# Mutating a nanobody against a clostridial pyruvate kinase

The surface this nanobody covered was mostly β-sheet, with exposed hydrophobic side chains among charged ones and a short acidic helix beside it. The target was pyruvate kinase from an unclassified Clostridium, possibly just one domain of it. Every structure and binding outcome here comes from computation, with no experimental measurement behind it.

Target sequence: MNNEIKEYTIDRFEGDFAVCEDRDTGEMVDFKRDDLPQNAREGSILKYSNGKFEIDSKQEQEVSERIKQKMDNLWNN

Starting nanobody: EVQLQASGGGLVQAGGSLRLSCAASGRTDDLKAMAWFRQAPGKEREFVTAILLSVDIPSYTDSVKGRFTISRDNAKNTVYLEMNSLKPEDTAVYYCATQVKKTKISLYREEYYDYWGQGTQVTVSS

Co-folded model of the target and the binder:
Amino acid sequence: MNNEIKEYTIDRFEGDFAVCEDRDTGEMVDFKRDDLPQNAREGSILKYSNGKFEIDSKQEQEVSERIKQKMDNLWNN
Amino acid sequence: EVQLQASGGGLVQAGGSLRLSCAASGRTDDLKAMAWFRQAPGKEREFVTAILLSVDIPSYTDSVKGRFTISRDNAKNTVYLEMNSLKPEDTAVYYCATQVKKTKISLYREEYYDYWGQGTQVTVSS
């Protein structure tokens, strides 16, 4: 199944570049900040498809919702 | 060691097209990126485009976006640069370069490129 989309995590910004980690190999790769979505920030997960980078927010949103629910349960119980 | 052979340069009228090739030979198992840089007379060598070989992600300097396309032939260890809508400002010696396996890759910075071809002249007349 060739549905894998390569993902990178933004480790940090250095000037005009984002230093990113390949999530499969751990290799660090510089990408140009202007080529990234404007809402990209440190910790963002990038995916490359159809000739552009996009933020992979589905995984971040799912994790955030689970953490929020767990914190809400802790504070309300 | 890696050897790079750049070819395909020539003289072309403004608005025309050329296709450059960069063939890699030698120990090509660990190539991570291939790029084109160019140097016009009296100017510093500048980044034009690169491709991240593991996933074929390209990057382009702003002045060539939409006009140039980088691609590769995985079976031949060859990278191509299709240059369309050429302008006199594109006149330069075009160099291909490659990065070998390392812990950090930069597509844009020439000091990260380990092996370089001899260059091929592109001349665009008005």

Numbering runs sequentially along each chain, without an antibody scheme. In the starting model, the binder's CDR3 ran alongside the target's Met28 to Asp30, joined by backbone hydrogen bonds. CDR2 lay against the target's Lys6, Phe31, Tyr48 and Phe53, while CDR1 and the framework supplied salt bridges. All mutations were in the binder, and each trial was built on and compared with the best design so far.

## Trial 1: V55Y

V55Y in CDR2 left predicted binding essentially unchanged. Valine had rested against the target's Lys6. Tyrosine kept that contact, reached the target's Tyr48 and hydrogen-bonded to its Glu4 backbone. These additions brought no evident benefit, and valine stayed.

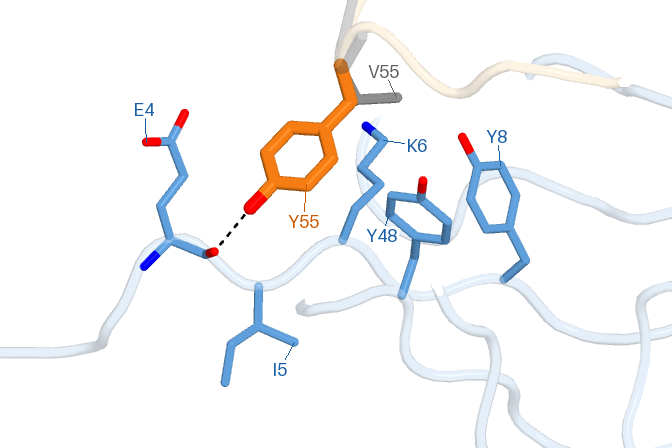
V55Y near the target's Glu4, Lys6 and Tyr48, with the old side chain gray, the new one orange and target residues blue. In every panel, a dashed line is a polar contact in that particular model; a bond that most other predictions lack is treated as absent in the text.

## Trial 2: K104Y

With K104Y in CDR3, the modelled interface improved. Lysine had touched the target's Met28 but sat near its Arg12, another positive charge. Tyrosine lay against both Met28 and Val19, probably replacing repulsion with useful hydrophobic contact. The binder's Leu107 also gained contact with target Val29 and a backbone hydrogen bond to Asp30, although binder Arg109 lost its salt bridge to that aspartate. This became the best design so far.

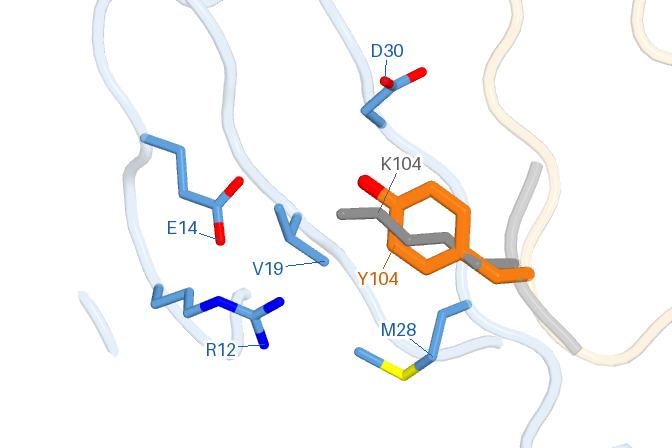
K104Y beside the target's Arg12, Val19 and Met28.

## Trial 3: L107G

L107G in CDR3 was predicted to bind far worse and was dropped. Leucine had covered the target's Val29 and Phe31, and without it no reliable binding arrangement emerged. Glycine removes the side chain and loosens the backbone, either of which could have contributed.

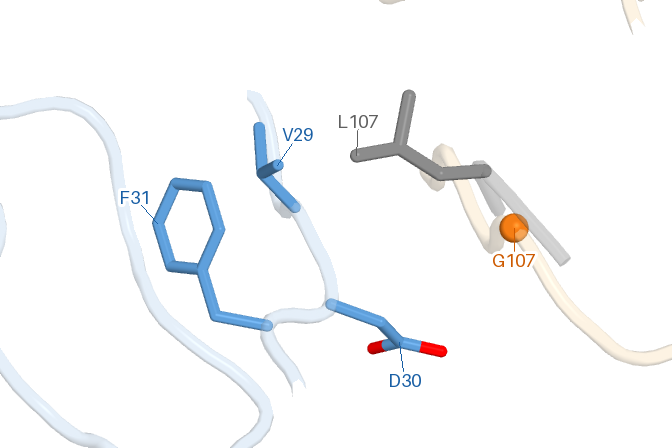
L107G beside the target's Val29, Asp30 and Phe31.

## Trial 4: L107H

Placing histidine at the same position, L107H, reduced predicted binding. It kept contact with the target's Phe31 and added a hydrogen bond to the Asp30 backbone, but no longer touched Val29. The binder's Ile57 also lost its contact with Phe31. A polar ring seemed a poorer fit for this greasy patch, so leucine remained.

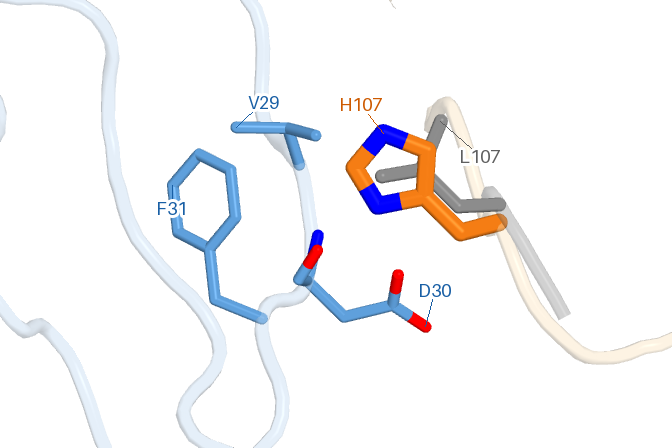
L107H with the target's Val29, Asp30 and Phe31.

## Trial 5: D56I, P58M and L107Y

Combining D56I and P58M in CDR2 with L107Y was predicted to destabilize the complex severely. Beforehand, the binder's Asp56 had no lasting target contact, Pro58 leaned on target Tyr48, and Leu107 covered target Val29 and Phe31. The variant could not be placed reliably and was discarded. Tyrosine may have been too bulky at 107, but the loss could not be assigned to one mutation.

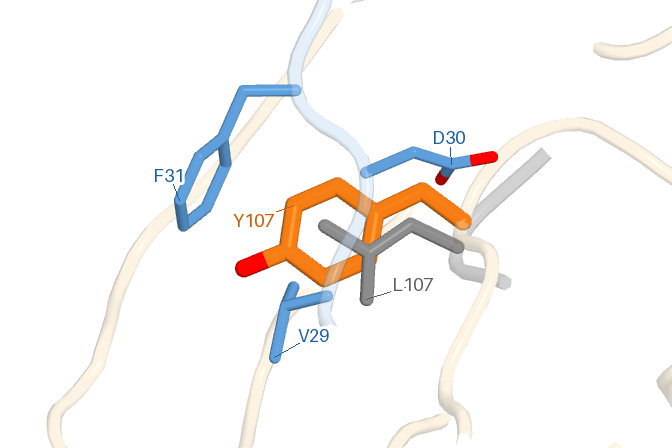
L107Y near the target's Val29, Asp30 and Phe31.

## Trial 6: L53V, P58I and L107P

Predicted binding held about level with L53V, P58I and L107P together. The binder's position 53 stayed clear of the target, and Ile58 only grazed target Tyr48. Pro107 retained contact with target Val29 but gave up Phe31 and the backbone hydrogen bond to Asp30. New interactions, including binder Arg109 pairing with Asp30, may have compensated. The set was not kept, though it showed that another nonpolar residue could occupy 107 in this combination.

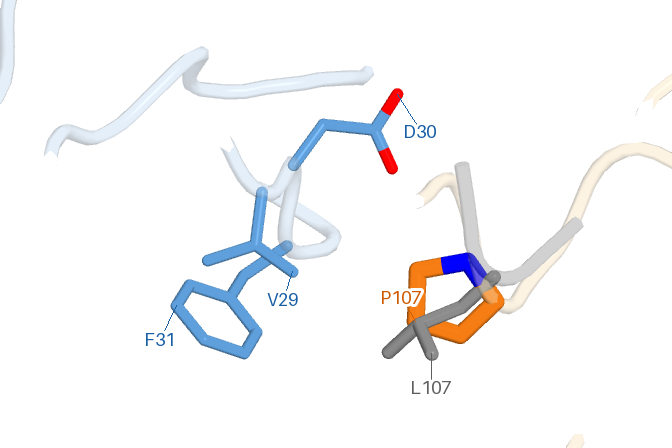
L107P against the target's Val29, Asp30 and Phe31.

## Trial 7: Y104G

The modelled interface deteriorated with Y104G. Glycine lost the target's Val19 and only brushed Met28, while the binder's Thr103 and Leu107 lost backbone hydrogen bonds to the target. Glycine is uncharged too, so the tyrosine apparently did more than remove a repulsion, perhaps steadying the loop through its ring contacts. Tyr104 was retained.

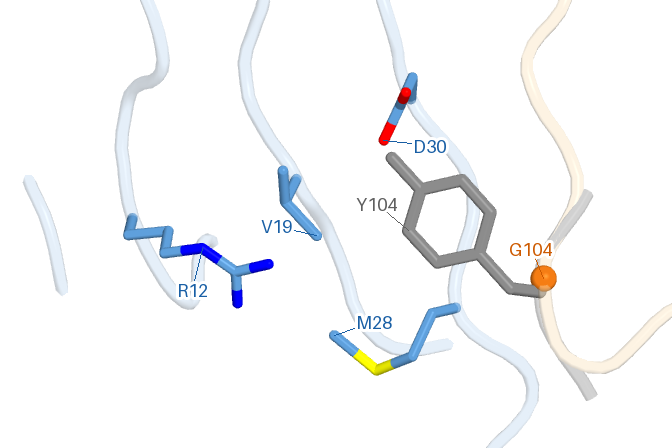
Y104G near the target's Arg12, Val19 and Met28.

## Trial 8: D29S, V55G and D56N

D29S in CDR1, with V55G and D56N in CDR2, improved predicted binding. The binder's position 29 made no steady contact before or after. Gly55 touched target Lys6 more lightly than valine had, and both it and Asn56 skimmed target Tyr48. Binder Ser54 gained a hydrogen bond to Lys6, and Tyr104 reached target Val29.

Glycine may have let CDR2 settle differently, and removing two negative charges may have suited this acidic target, but no mutation was isolated. All three were carried forward.

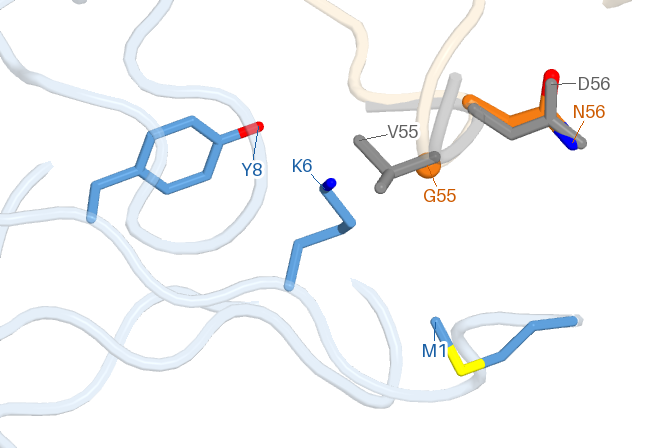
V55G and D56N near the target's Met1, Lys6 and Tyr8.

## Trial 9: G55Y

G55Y was predicted to bind worse, so glycine stayed. Tyrosine made fuller contact with the target's Lys6, but the binder's Ser54 lost its hydrogen bond to that lysine. Since tyrosine had earlier matched valine, both may have hindered a loop shape that glycine allowed.

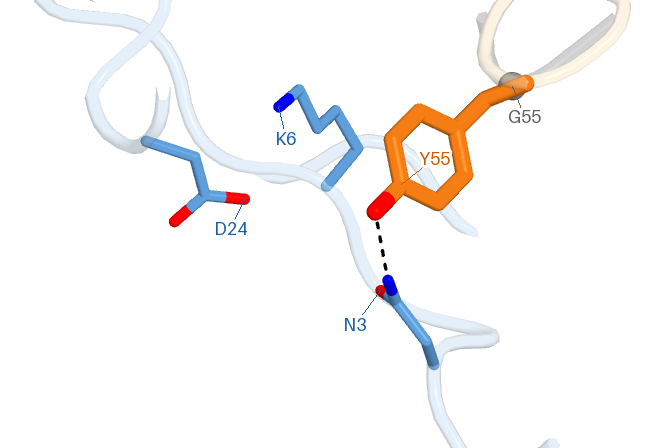
G55Y beside the target's Asn3, Lys6 and Asp24.

## Trial 10: P58F

Predicted binding fell with P58F, which was not adopted. Proline had been in marginal contact with the target's Tyr48, and phenylalanine formed a backbone hydrogen bond to it. However, binder Ser54 lost its bond to target Lys6, and binder Tyr104 and Leu107 lost contact with target Val29. Replacing the rigid proline may have shifted the binder's seating.

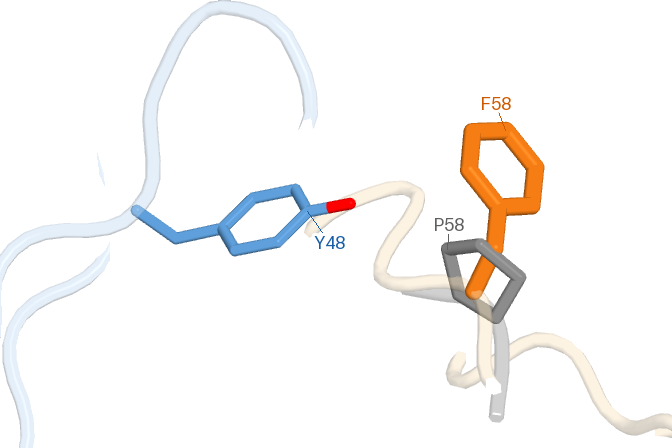
P58F next to the target's Tyr48.

## Trial 11: L31I

L31I in CDR1 made no appreciable difference to predicted binding. Neither side chain touched the target consistently, so a swap between similar hydrophobic residues had little to act on. Leucine remained.

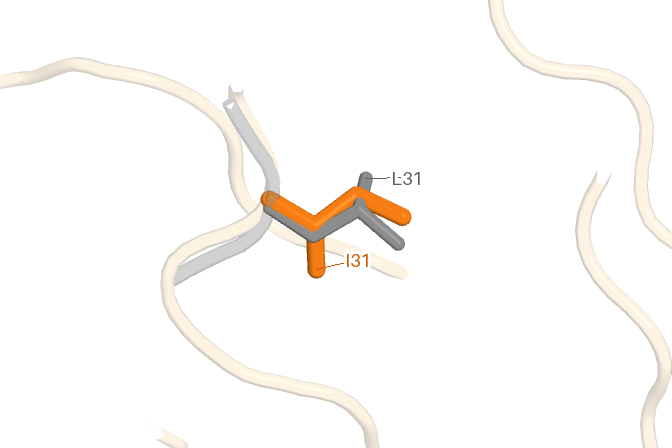
L31I, with no target residue close enough to be drawn.

## Trial 12: S106D

S106D in CDR3 was predicted to destabilize the complex. Serine had hydrogen-bonded to the target's Asp30, whereas aspartate put a second negative charge beside it. The binder's Leu107 also lost its backbone bond to Asp30 and its contact with target Val29. Repulsion was the likely cause, and the mutation was rejected.

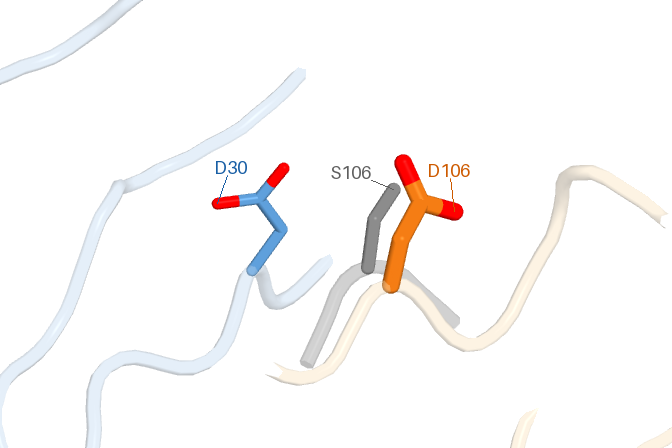
S106D next to the target's Asp30.

## Trial 13: Y108M

Y108M in CDR3 improved the modelled interface and gave the new best design so far. Tyrosine had touched the target's Phe17, Asp30, Phe31 and Lys32, hydrogen-bonding to the Lys32 backbone. Methionine kept only Phe17 and Lys32, but its neighbors gained: binder Arg109 reached Phe17 and formed a salt bridge with Asp30, and binder Tyr104 hydrogen-bonded to Asp30 while leaving target Val29. The slimmer, flexible side chain may have made room for these interactions.

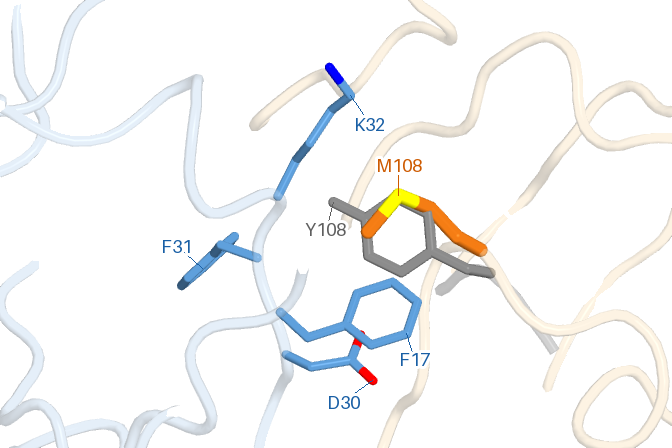
Y108M among the target's Phe17, Asp30, Phe31 and Lys32.

## Trial 14: L107D

Predicted binding dropped sharply with L107D, and leucine was kept. No dependable model of the complex was obtained. Aspartate would put a charge where leucine had covered the target's Val29 and Phe31, close to the negative Asp30, which is probably unfavorable on both counts.

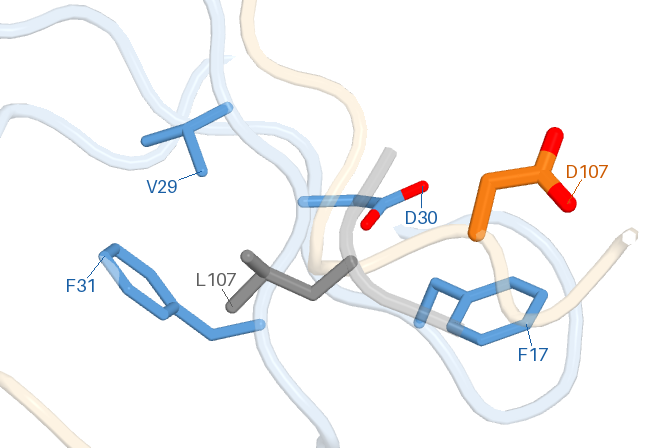
L107D laid onto the earlier design's pose, near the target's Phe17, Val29, Asp30 and Phe31.

## Trial 15: I57V

I57V in CDR2 was predicted to bind much worse and was discarded. Isoleucine had nestled among the target's Tyr8, Phe31, Tyr48 and Phe53. Valine, one carbon smaller, kept all but Tyr8. Poorer filling of this aromatic pocket is plausible, although the contacts alone did not explain so large a loss.

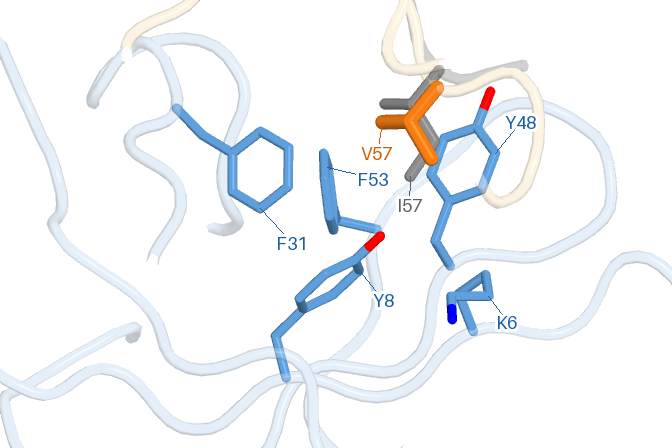
I57V among the target's Tyr8, Phe31, Tyr48 and Phe53.

## Trial 16: L31I, S106A and M108Y

Together, L31I, S106A and M108Y left predicted binding about the same and were not kept. The binder's Ile31 stayed away from the target, and Ala106 could not form serine's hydrogen bond to target Asp30. Tyr108 regained contact with Asp30, while binder Tyr104 and Arg109 lost their bonds to it. That fit the idea of crowding by tyrosine, but the level outcome suggested that methionine's advantage depended on its surroundings.

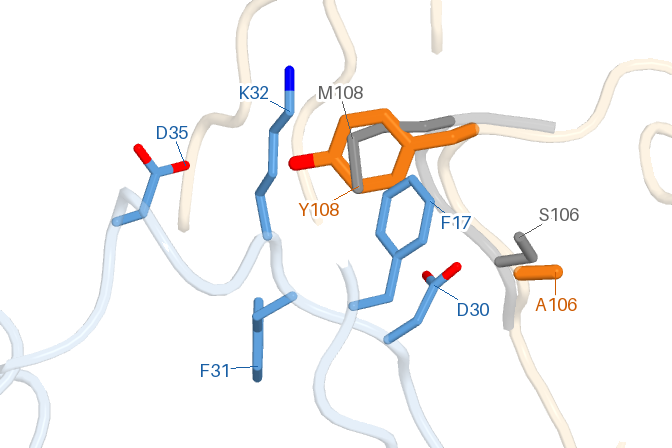
M108Y and S106A near the target's Phe17, Asp30 and Lys32.

## Trial 17: T103Y

T103Y in CDR3 had no clear effect on predicted binding, so threonine stayed. Both residues bonded to the target's Met28 backbone through their own backbone, which probably explains why the side chain mattered little.

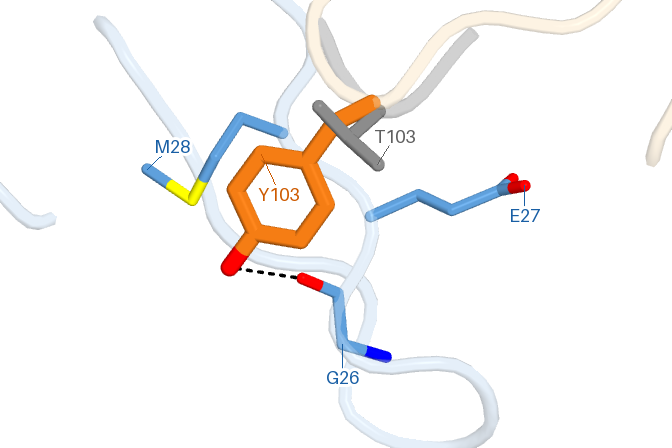
T103Y alongside the target's Gly26, Glu27 and Met28.

## Trial 18: S106A

With S106A alone, predicted binding was effectively unchanged. Alanine made only faint contact with the target's Asp30, and both the serine's hydrogen bond and that of binder Tyr104 disappeared. Those bonds appeared dispensable, though with nothing gained, serine remained.

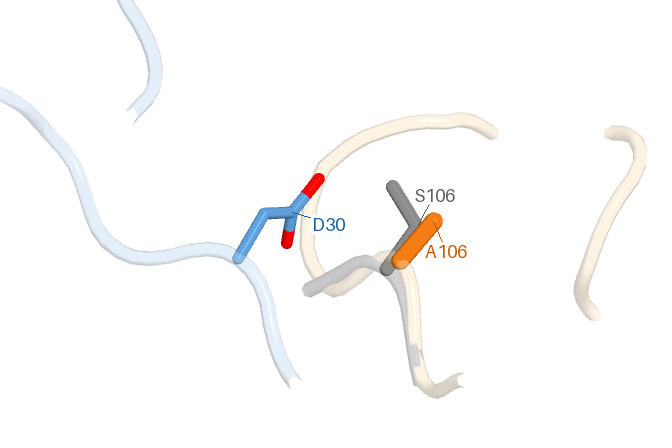
S106A beside the target's Asp30.

## Trial 19: S106V

S106V was predicted to bind about as well as its parent and was not adopted. Valine rested against the target's Asp30 without hydrogen-bonding, and binder Arg109 lost its salt bridge there. With alanine and valine both tolerated, aspartate's earlier penalty most likely came from its charge.

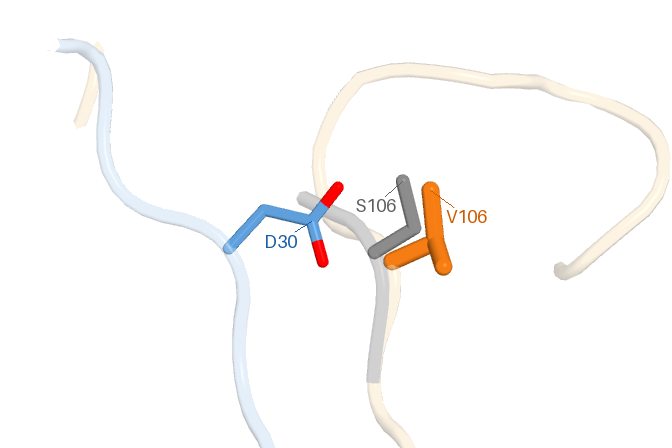
S106V against the target's Asp30.

## The resulting design

The best design overall came from trial 13 and carried D29S, V55G, D56N, K104Y and Y108M. It was predicted to bind far better than the starting nanobody, with moderate confidence in the modelled interface.

Final nanobody: EVQLQASGGGLVQAGGSLRLSCAASGRTSDLKAMAWFRQAPGKEREFVTAILLSGNIPSYTDSVKGRFTISRDNAKNTVYLEMNSLKPEDTAVYYCATQVKKTYISLMREEYYDYWGQGTQVTVSS

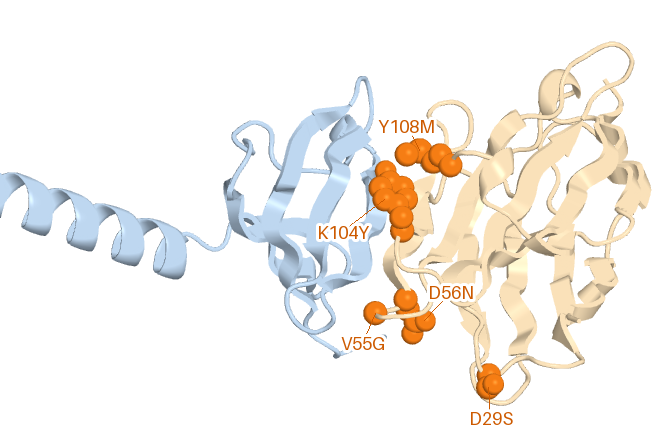
The final complex, with the target pale blue, the binder pale orange and side chains that differ from the start as orange spheres.

## What this target wants from a binder

The predictions favored well-fitted hydrophobic side chains around a backbone pairing. The binder's Thr103 and Ile105 bonded to the backbone of target Met28 and Asp30. Binder Ile57 filled the aromatic pocket of target Tyr8, Phe31, Tyr48 and Phe53, Leu107 covered target Val29 and Phe31, and Tyr104 lay over target Val19 and Met28.

Around that core, the models favored flexible methionine at binder position 108, against target Phe17 and Lys32, and glycine at 55, with proline retained at 58. Position 106 accepted small uncharged residues. Peripheral salt bridges joined binder Lys32, Asp62 and Lys65 to target Glu27, Lys32 and Asp35 respectively, but were never tested directly.

The predictions argued against shortening the binder's Ile57, stripping the side chain from 104 or 107, or making 107 polar. They also disfavored a positive charge near the target's Arg12 or a negative one near its Asp30. An extra hydrogen bond was, by itself, a poor guide to predicted binding.